Q: What is the target?

A: It is a response regulator from Pedobacter, possibly just one domain of it. The site spans helical surface, a neighbouring strand and loops.

Q: The target's sequence is MRKEIFLIDDDEYSLFINREIIAEHTDLPIKCFNSGIRGLEYLQSEQSVEQVLLFLDLNMPQMNGWEVLEAISSLDTKTGIQVYILSSSVDIKDQLRAQDHNLVKEYILKPLESEVAKNILT

The starting binder, a nanobody numbered sequentially along its chain, is QVQLQESGGGLVQPGGSLRLSCAASGRIGGSYEFSWFRQAPGKEREFVAVASWSGGSTFYADSVQGRFTVSRDDAKNTVYLQMNSLKPEDTAVYYCAIMIEDDLGVLDFYWGQGTQVTVSA

Predicted starting complex, target first:
Amino acid sequence: MRKEIFLIDDDEYSLFINREIIAEHTDLPIKCFNSGIRGLEYLQSEQSVEQVLLFLDLNMPQMNGWEVLEAISSLDTKTGIQVYILSSSVDIKDQLRAQDHNLVKEYILKPLESEVAKNILT
Amino acid sequence: QVQLQESGGGLVQPGGSLRLSCAASGRIGGSYEFSWFRQAPGKEREFVAVASWSGGSTFYADSVQGRFTVSRDDAKNTVYLQMNSLKPEDTAVYYCAIMIEDDLGVLDFYWGQGTQVTVSA
Repeated sequence: MRKEIFLIDDDEYSLFINREIIAEHTDLPIKCFNSGIRGLEYLQSEQSVEQVLLFLDLNMPQMNGWEVLEAISSLDTKTGIQVYILSSSVDIKDQLRAQDHNLVKEYILKPLESEVAKNILT
Repeated sequence: QVQLQESGGGLVQPGGSLRLSCAASGRIGGSYEFSWFRQAPGKEREFVAVASWSGGSTFYADSVQGRFTVSRDDAKNTVYLQMNSLKPEDTAVYYCAIMIEDDLGVLDFYWGQGTQVTVSA
């Protein structure tokens, strides 16, 4: 099975740190995008990946994380996408919305802790 | 594949200066950005400075603003951190990092192994 990890976050510092934490617990390829649009374009064009674990930030300019989730549901792809929201938002509305979304496996508050990443990736 | 080699760390007295260097080697194509981070004992890794690829823009953490200067030499794929007026609070392992964007918008990240800076009387 060809499985990869994607991170989408407009905060490049968060991308640096979270990629390093995830890489401690897996040898899977990790791809990072600093916008939802970039990540979606890649997913639409790339057909060789069978499974993606997507770590997705909510608060992003131009296309926020919820808009990314909606667009993923409409993608013309056979790739199985599982979403882990990784966000600073403590808003209960965001947490409840994530709980109700069929693609979302977990809502994770930043900062990403190494033990949380380990539990997801192993 | 990109590798980063930091140098220039060491022991210095308060008020002194050090210049760190980080040379990147390997496949470096497209747009890229150099950053410096540091980690003091018992603390989380924190941002220090970035030298953006576009136009030489720089940005600094508040704790080092006015004392540290980041610069880059694109011909040598090297970033520098000039650290002046050093304080004991600046004691840390300093890490160089590079972010590279490929033609598909994928960001690749590489960290150096770090160089120790110790500010002590």

Where do the answers come from?

A: All structures and binding changes are computed by a model that assesses predicted interfaces, not measured. Each mutant is made from the best design so far and compared with it.

Q: What do E101H and L107F do in the binder's CDR3 loop?

A: Glu101 forms a salt bridge with target Arg38. Leu107 lies against target Cys32, Phe33 and Asn34, hydrogen-bonding backbone to backbone with Cys32. Predicted binding is greatly reduced, with no reliable pose. Losing the charge pair or crowding the strand could be responsible.

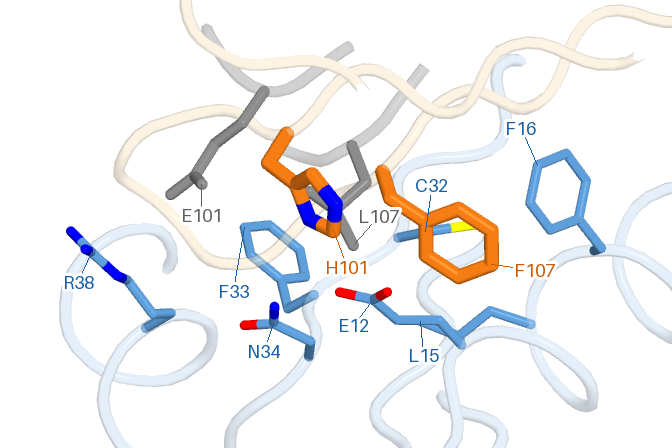
L107F and E101H overlaid on the earlier pose near target Cys32 and Arg38, with old side chains gray, new ones orange and target residues blue. Each close-up shows one of several predicted models, with close polar atoms joined by dashes; the text counts only contacts that most of the models share.

Q: What about S35G in CDR1, with E101R, L104K and G105D in CDR3?

A: Glu101 pairs with target Arg38 and Leu104 rests on target Tyr42. Ser35 grazes the target's Phe16, and Gly105 its Cys32, Phe33 and Arg38. The predicted effect is negative, and the placement is uncertain. Arg101 might repel Arg38, though any of the four could contribute.

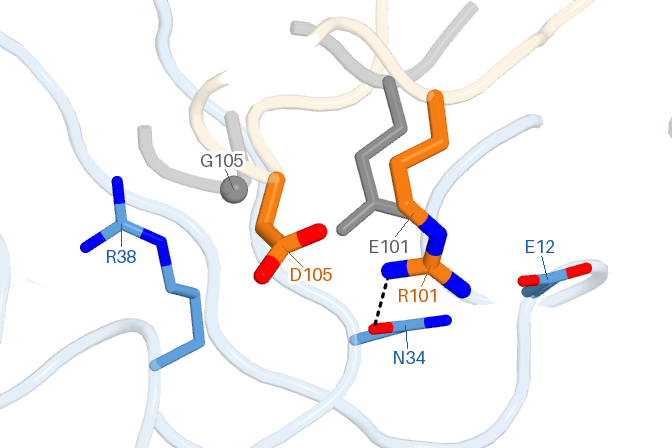
G105D and E101R with target Glu12, Asn34 and Arg38.

Q: And L104M with F109R, both in CDR3?

A: Leu104 touches target Tyr42, while Phe109 nestles among target Leu15, Phe16, Arg19 and Cys32. By the model, this mutant is much less likely to bind. No dependable pose emerges, but arginine plausibly suits neither that greasy patch nor the positive Arg19.

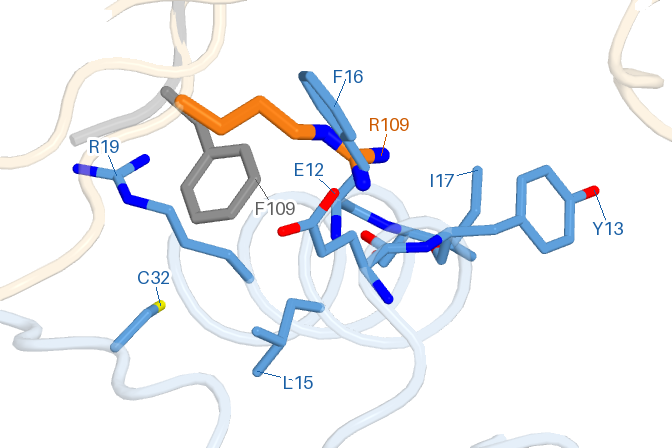
F109R overlaid on the earlier pose near target Leu15, Phe16 and Arg19.

Q: What happens with S31N in CDR1, S52K and W53S in CDR2, and I100V in CDR3?

A: None of the original residues touches the target consistently. Predicted binding is improved, making this the best design so far. Lys52 just reaches target Glu12, and the others still make no lasting contact. Opposite charges may help, but the contacts explain little.

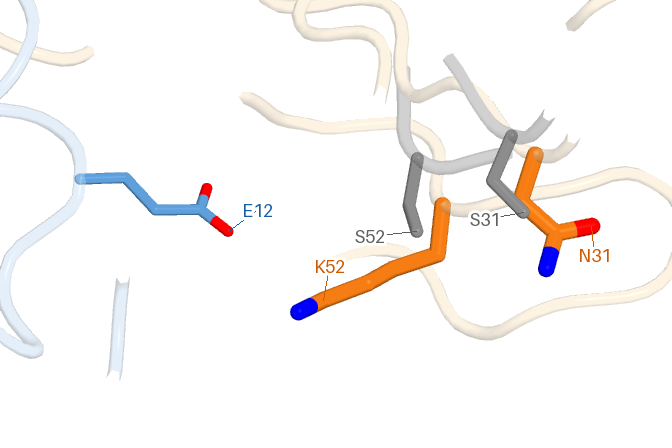
S52K and S31N with target Glu12.

Q: Keeping those four, what do A97Y and F109L do in CDR3?

A: Both Ala97 and Phe109 press on target Phe16, and Phe109 also meets Leu15, Arg19 and Cys32. The predicted effect is negative. Tyr97 hydrogen-bonds to target Glu12 instead, while Leu109 keeps Leu15 and Phe16 and makes a backbone hydrogen bond with Arg19, but loses Cys32. Binder Phe37 also leaves Phe16, so disturbed packing may outweigh the new bonds.

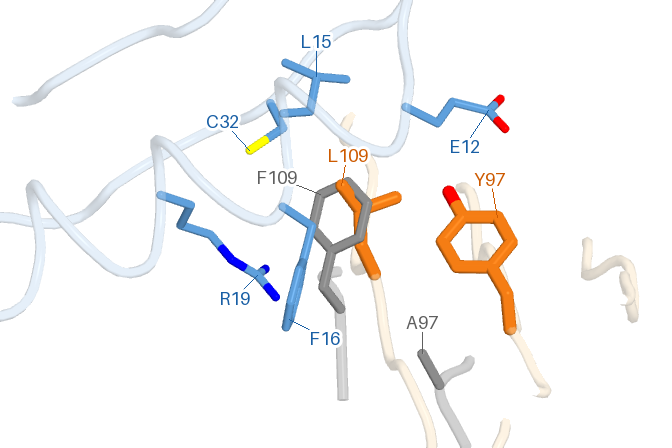
F109L and A97Y with target Glu12, Phe16 and Arg19.

Q: How about E33N in CDR1 with V106D, L107I and F109W in CDR3?

A: Glu33 sits near the like-charged target Glu12, and Val106 contacts target Lys31, Phe33 and Tyr42. Leu107 follows the target strand, and Phe109 fills the patch beside Phe16. Predicted binding falls sharply, leaving no trustworthy pose. Burying aspartate or fitting tryptophan may be costly, but neither is tested alone.

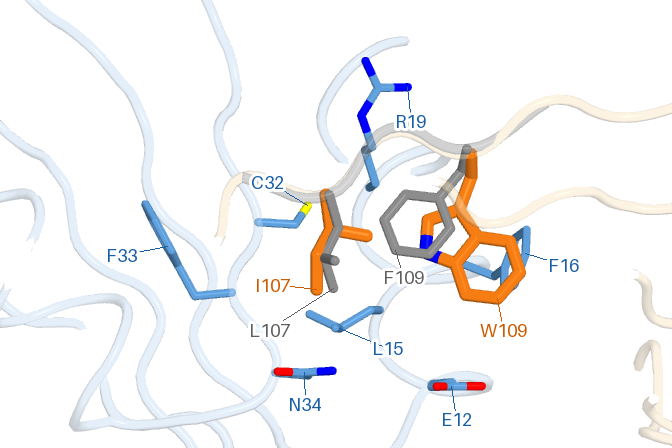
F109W and L107I overlaid on the earlier pose near target Phe16, Cys32 and Phe33.

Q: What about V106I with L107I?

A: Val106 and Leu107 together cover the target from Lys31 to Asn34, plus Tyr42. Predicted binding is essentially unchanged, so neither mutation is kept. The isoleucines preserve those contacts and the backbone bond to Cys32, suggesting that similar aliphatic side chains are interchangeable here.

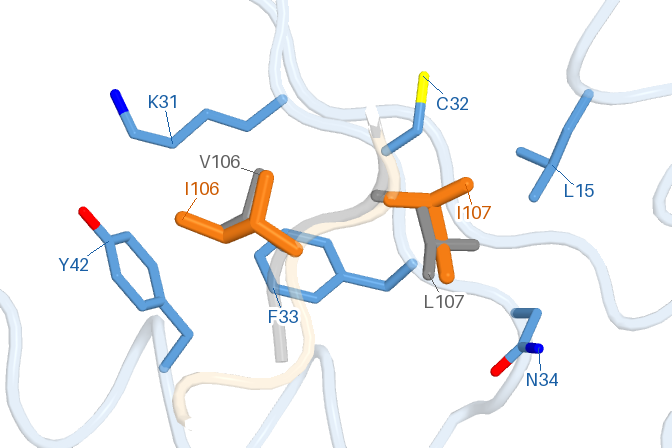
L107I and V106I with target Lys31, Cys32, Phe33 and Tyr42.

Q: And D103S with L104R, in the same loop?

A: Asp103 has no stable partner, and Leu104 leans on target Tyr42. The predicted effect is about neutral, and the best design so far stands. Ser103 remains unengaged, while Arg104 still meets Tyr42, probably because its long hydrocarbon stem can replace leucine.

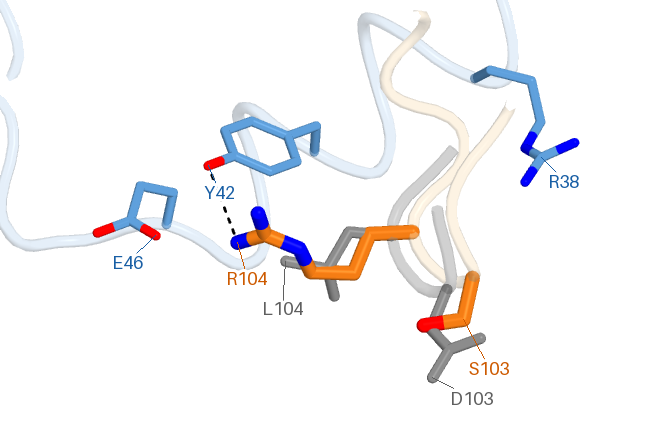
L104R and D103S with target Arg38, Tyr42 and Glu46.

Q: What comes of I98G, L104V, L107E and Y110I, all in CDR3?

A: Ile98 brushes target Phe16, Leu104 meets Tyr42, Leu107 lines the target strand, and Tyr110 has no regular contact. The mutant is far less likely to bind, by the model, and cannot be placed with confidence. Glutamate may fit the strand's nonpolar surface poorly, or glycine may loosen the loop.

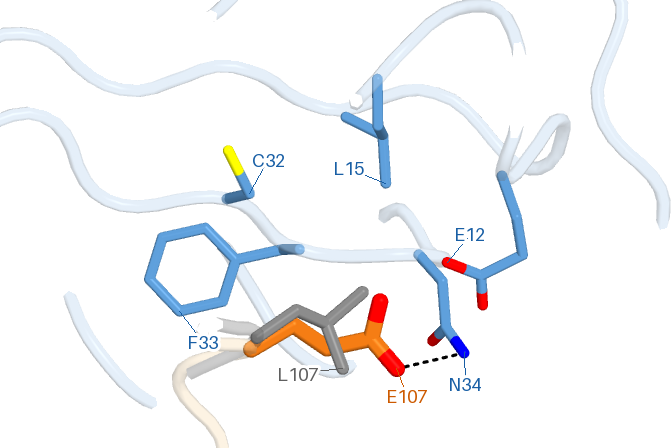
L107E with target Cys32, Phe33 and Asn34.

Q: What about E33A with L104R?

A: Binder Glu33 faces the negative target Glu12, and Leu104 lies on target Tyr42. Predicted binding is greatly improved, and this becomes the best design so far. Ala33 packs against Glu12, while Arg104 keeps Tyr42 and adds a salt bridge to target Glu46. Binder Lys52 pairs with target Asp11, and binder Ser35 and Val50 settle onto Phe16. Since L104R made little difference alongside D103S, relieving repulsion at position 33 is the likelier cause, though that is not isolated.

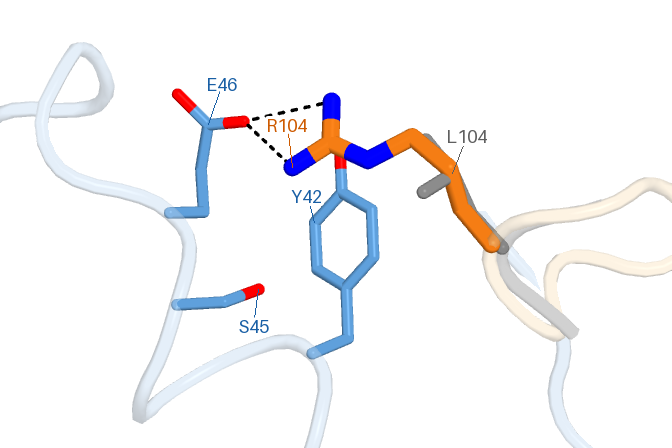
L104R with target Tyr42, Ser45 and Glu46.

Q: From that design, what do S53T and F59L in CDR2 do with V106H and F109D?

A: Ser53 now hydrogen-bonds to target Glu12, and Phe59 touches target Tyr13. Val106 sits by target Phe33, and Phe109 by Phe16. The predicted effect is strongly negative. Thr53 keeps a bond to Glu12, and Leu59 and His106 retain their partners. Asp109 forms a salt bridge with Arg19 but abandons Leu15, Phe16 and Cys32, probably a poor trade.

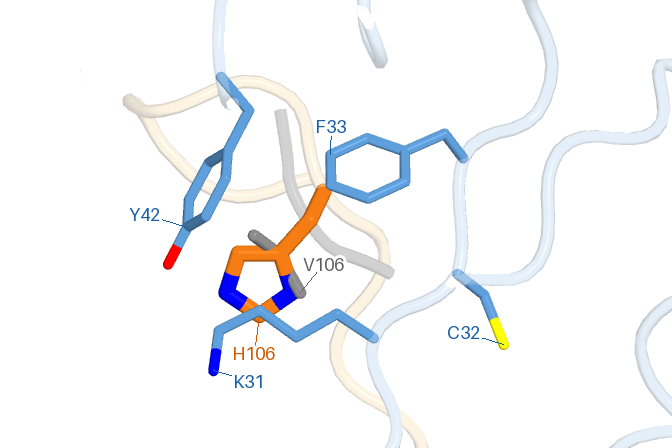
V106H with target Lys31, Phe33 and Tyr42.

Q: And Y32P in CDR1, with S53F, M99A and D103S?

A: Ser53 bonds to target Glu12, and Met99 in CDR3 spans target Glu12, Leu15 and Phe16. Tyr32 and Asp103 make no persistent contact. Predicted binding is heavily reduced. Phe53 loses the hydrogen bonds, Ala99 only skims Glu12 and Phe16, and binder Val50 leaves Tyr13 and Phe16. A weaker grip on this helix is the likely reason.

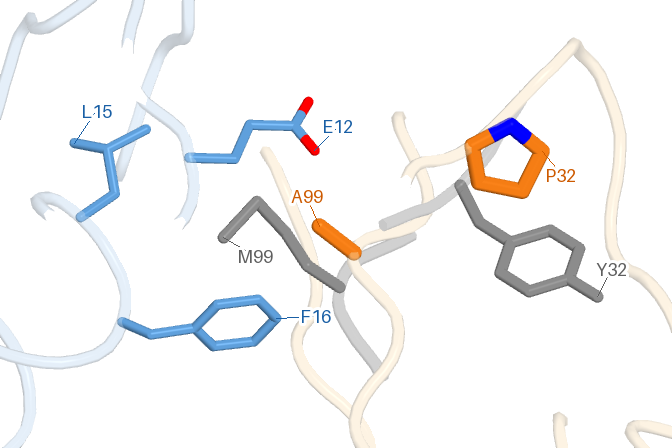
M99A and Y32P with target Glu12, Leu15 and Phe16.

Q: What happens with R104T and F109K?

A: Arg104 engages target Tyr42 and Glu46, while Phe109 occupies the patch around target Phe16. The model makes binding much less likely. Thr104 keeps only Tyr42. Lys109 still touches Phe16 and pairs with target Glu20, but loses Leu15 and Cys32 and sits near the positive Arg19. Again, a salt bridge seems not to replace the ring's packing.

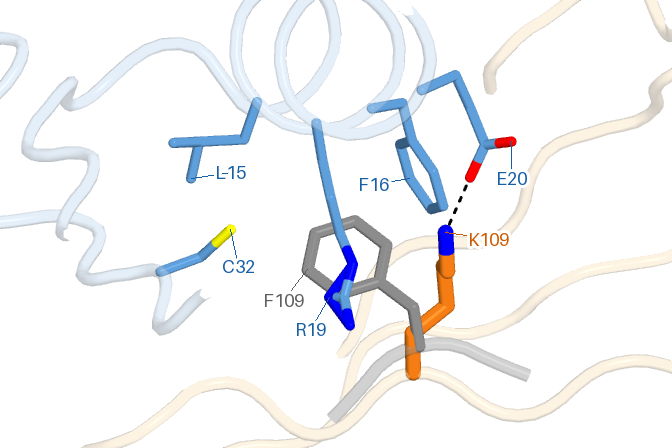
F109K with target Phe16, Arg19 and Glu20.

Q: What about A33N with S53R?

A: Both old residues meet target Glu12, Ala33 through packing and Ser53 through hydrogen bonds. The predicted effect is negative and large. Asn33 bonds to Glu12, but Arg53 finds no steady partner despite its complementary charge. Binder Lys52 loses Asp11, and Val50 loses Tyr13 and Phe16, suggesting that larger side chains push CDR2 away.

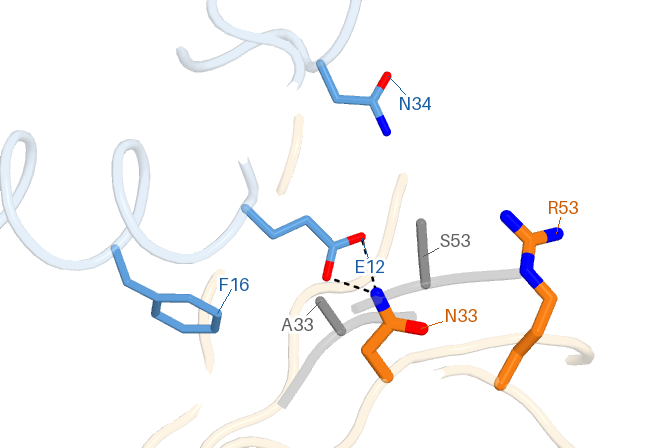
A33N and S53R with target Glu12, Phe16 and Asn34.

Q: And G30P in CDR1 with G105P in CDR3?

A: Gly30 has no consistent contact, and Gly105 lightly touches target Cys32, Phe33 and Arg38. Predicted binding is improved, so both are kept. Pro30 stays unengaged, while Pro105 packs against Phe33, Arg38 and Tyr42, with a backbone hydrogen bond involving Arg38. Binder Glu101 gains a bond to Asn34 and Asp102 one to Arg38, although Arg104 gives up Tyr42 and Glu46. Added packing and stiffer loops may explain the gain, but the two prolines are not tested separately.

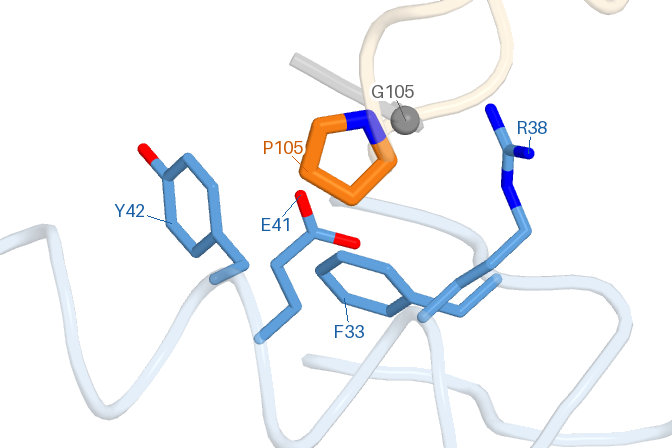
G105P with target Phe33, Arg38 and Tyr42.

Q: Which design is best overall?

A: That one, carrying G30P, S31N, E33A, S52K, W53S, I100V, L104R and G105P. Its predicted binding is greatly improved over the start, and its interface is modelled with confidence.

Its sequence is QVQLQESGGGLVQPGGSLRLSCAASGRIGPNYAFSWFRQAPGKEREFVAVAKSSGGSTFYADSVQGRFTVSRDDAKNTVYLQMNSLKPEDTAVYYCAIMVEDDRPVLDFYWGQGTQVTVSA

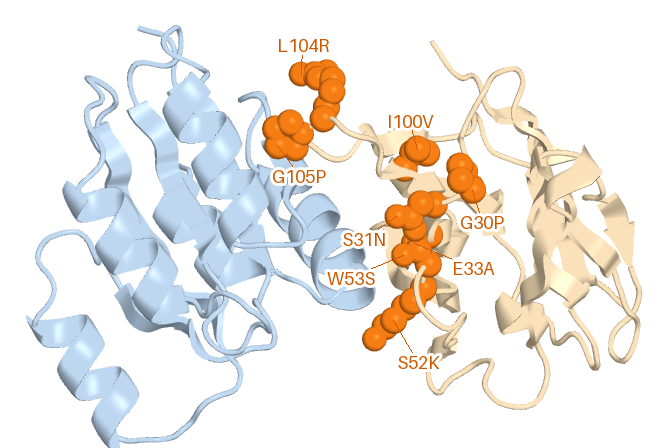
The final complex, with the target pale blue, the binder pale orange and side chains that differ from the start as orange spheres.

Q: What does this target want from a binder?

A: The predictions favor nonpolar cover over the target's Tyr13 and Phe16, supplied by binder Phe37, Phe47, Val50, Phe59, Ala97, Met99 and Phe109. Every mutant replacing Phe109 fares worse, though each also carries other mutations.

Beside the target's acidic Asp11 and Glu12, they favor small, uncharged Ala33, hydrogen-bonding Ser53 and positive Lys52. Around target Cys32, Phe33 and Arg38, they favor aliphatic residues at binder positions 106 and 107, the backbone bond to Cys32, proline at 105 and glutamate at 101. Position 104 accepts leucine or arginine.

The predictions argue against an acid at binder position 33, bulky side chains at 53 in the tightened interface, and trading nonpolar packing for charge at 106, 107 or 109, even where a new salt bridge forms.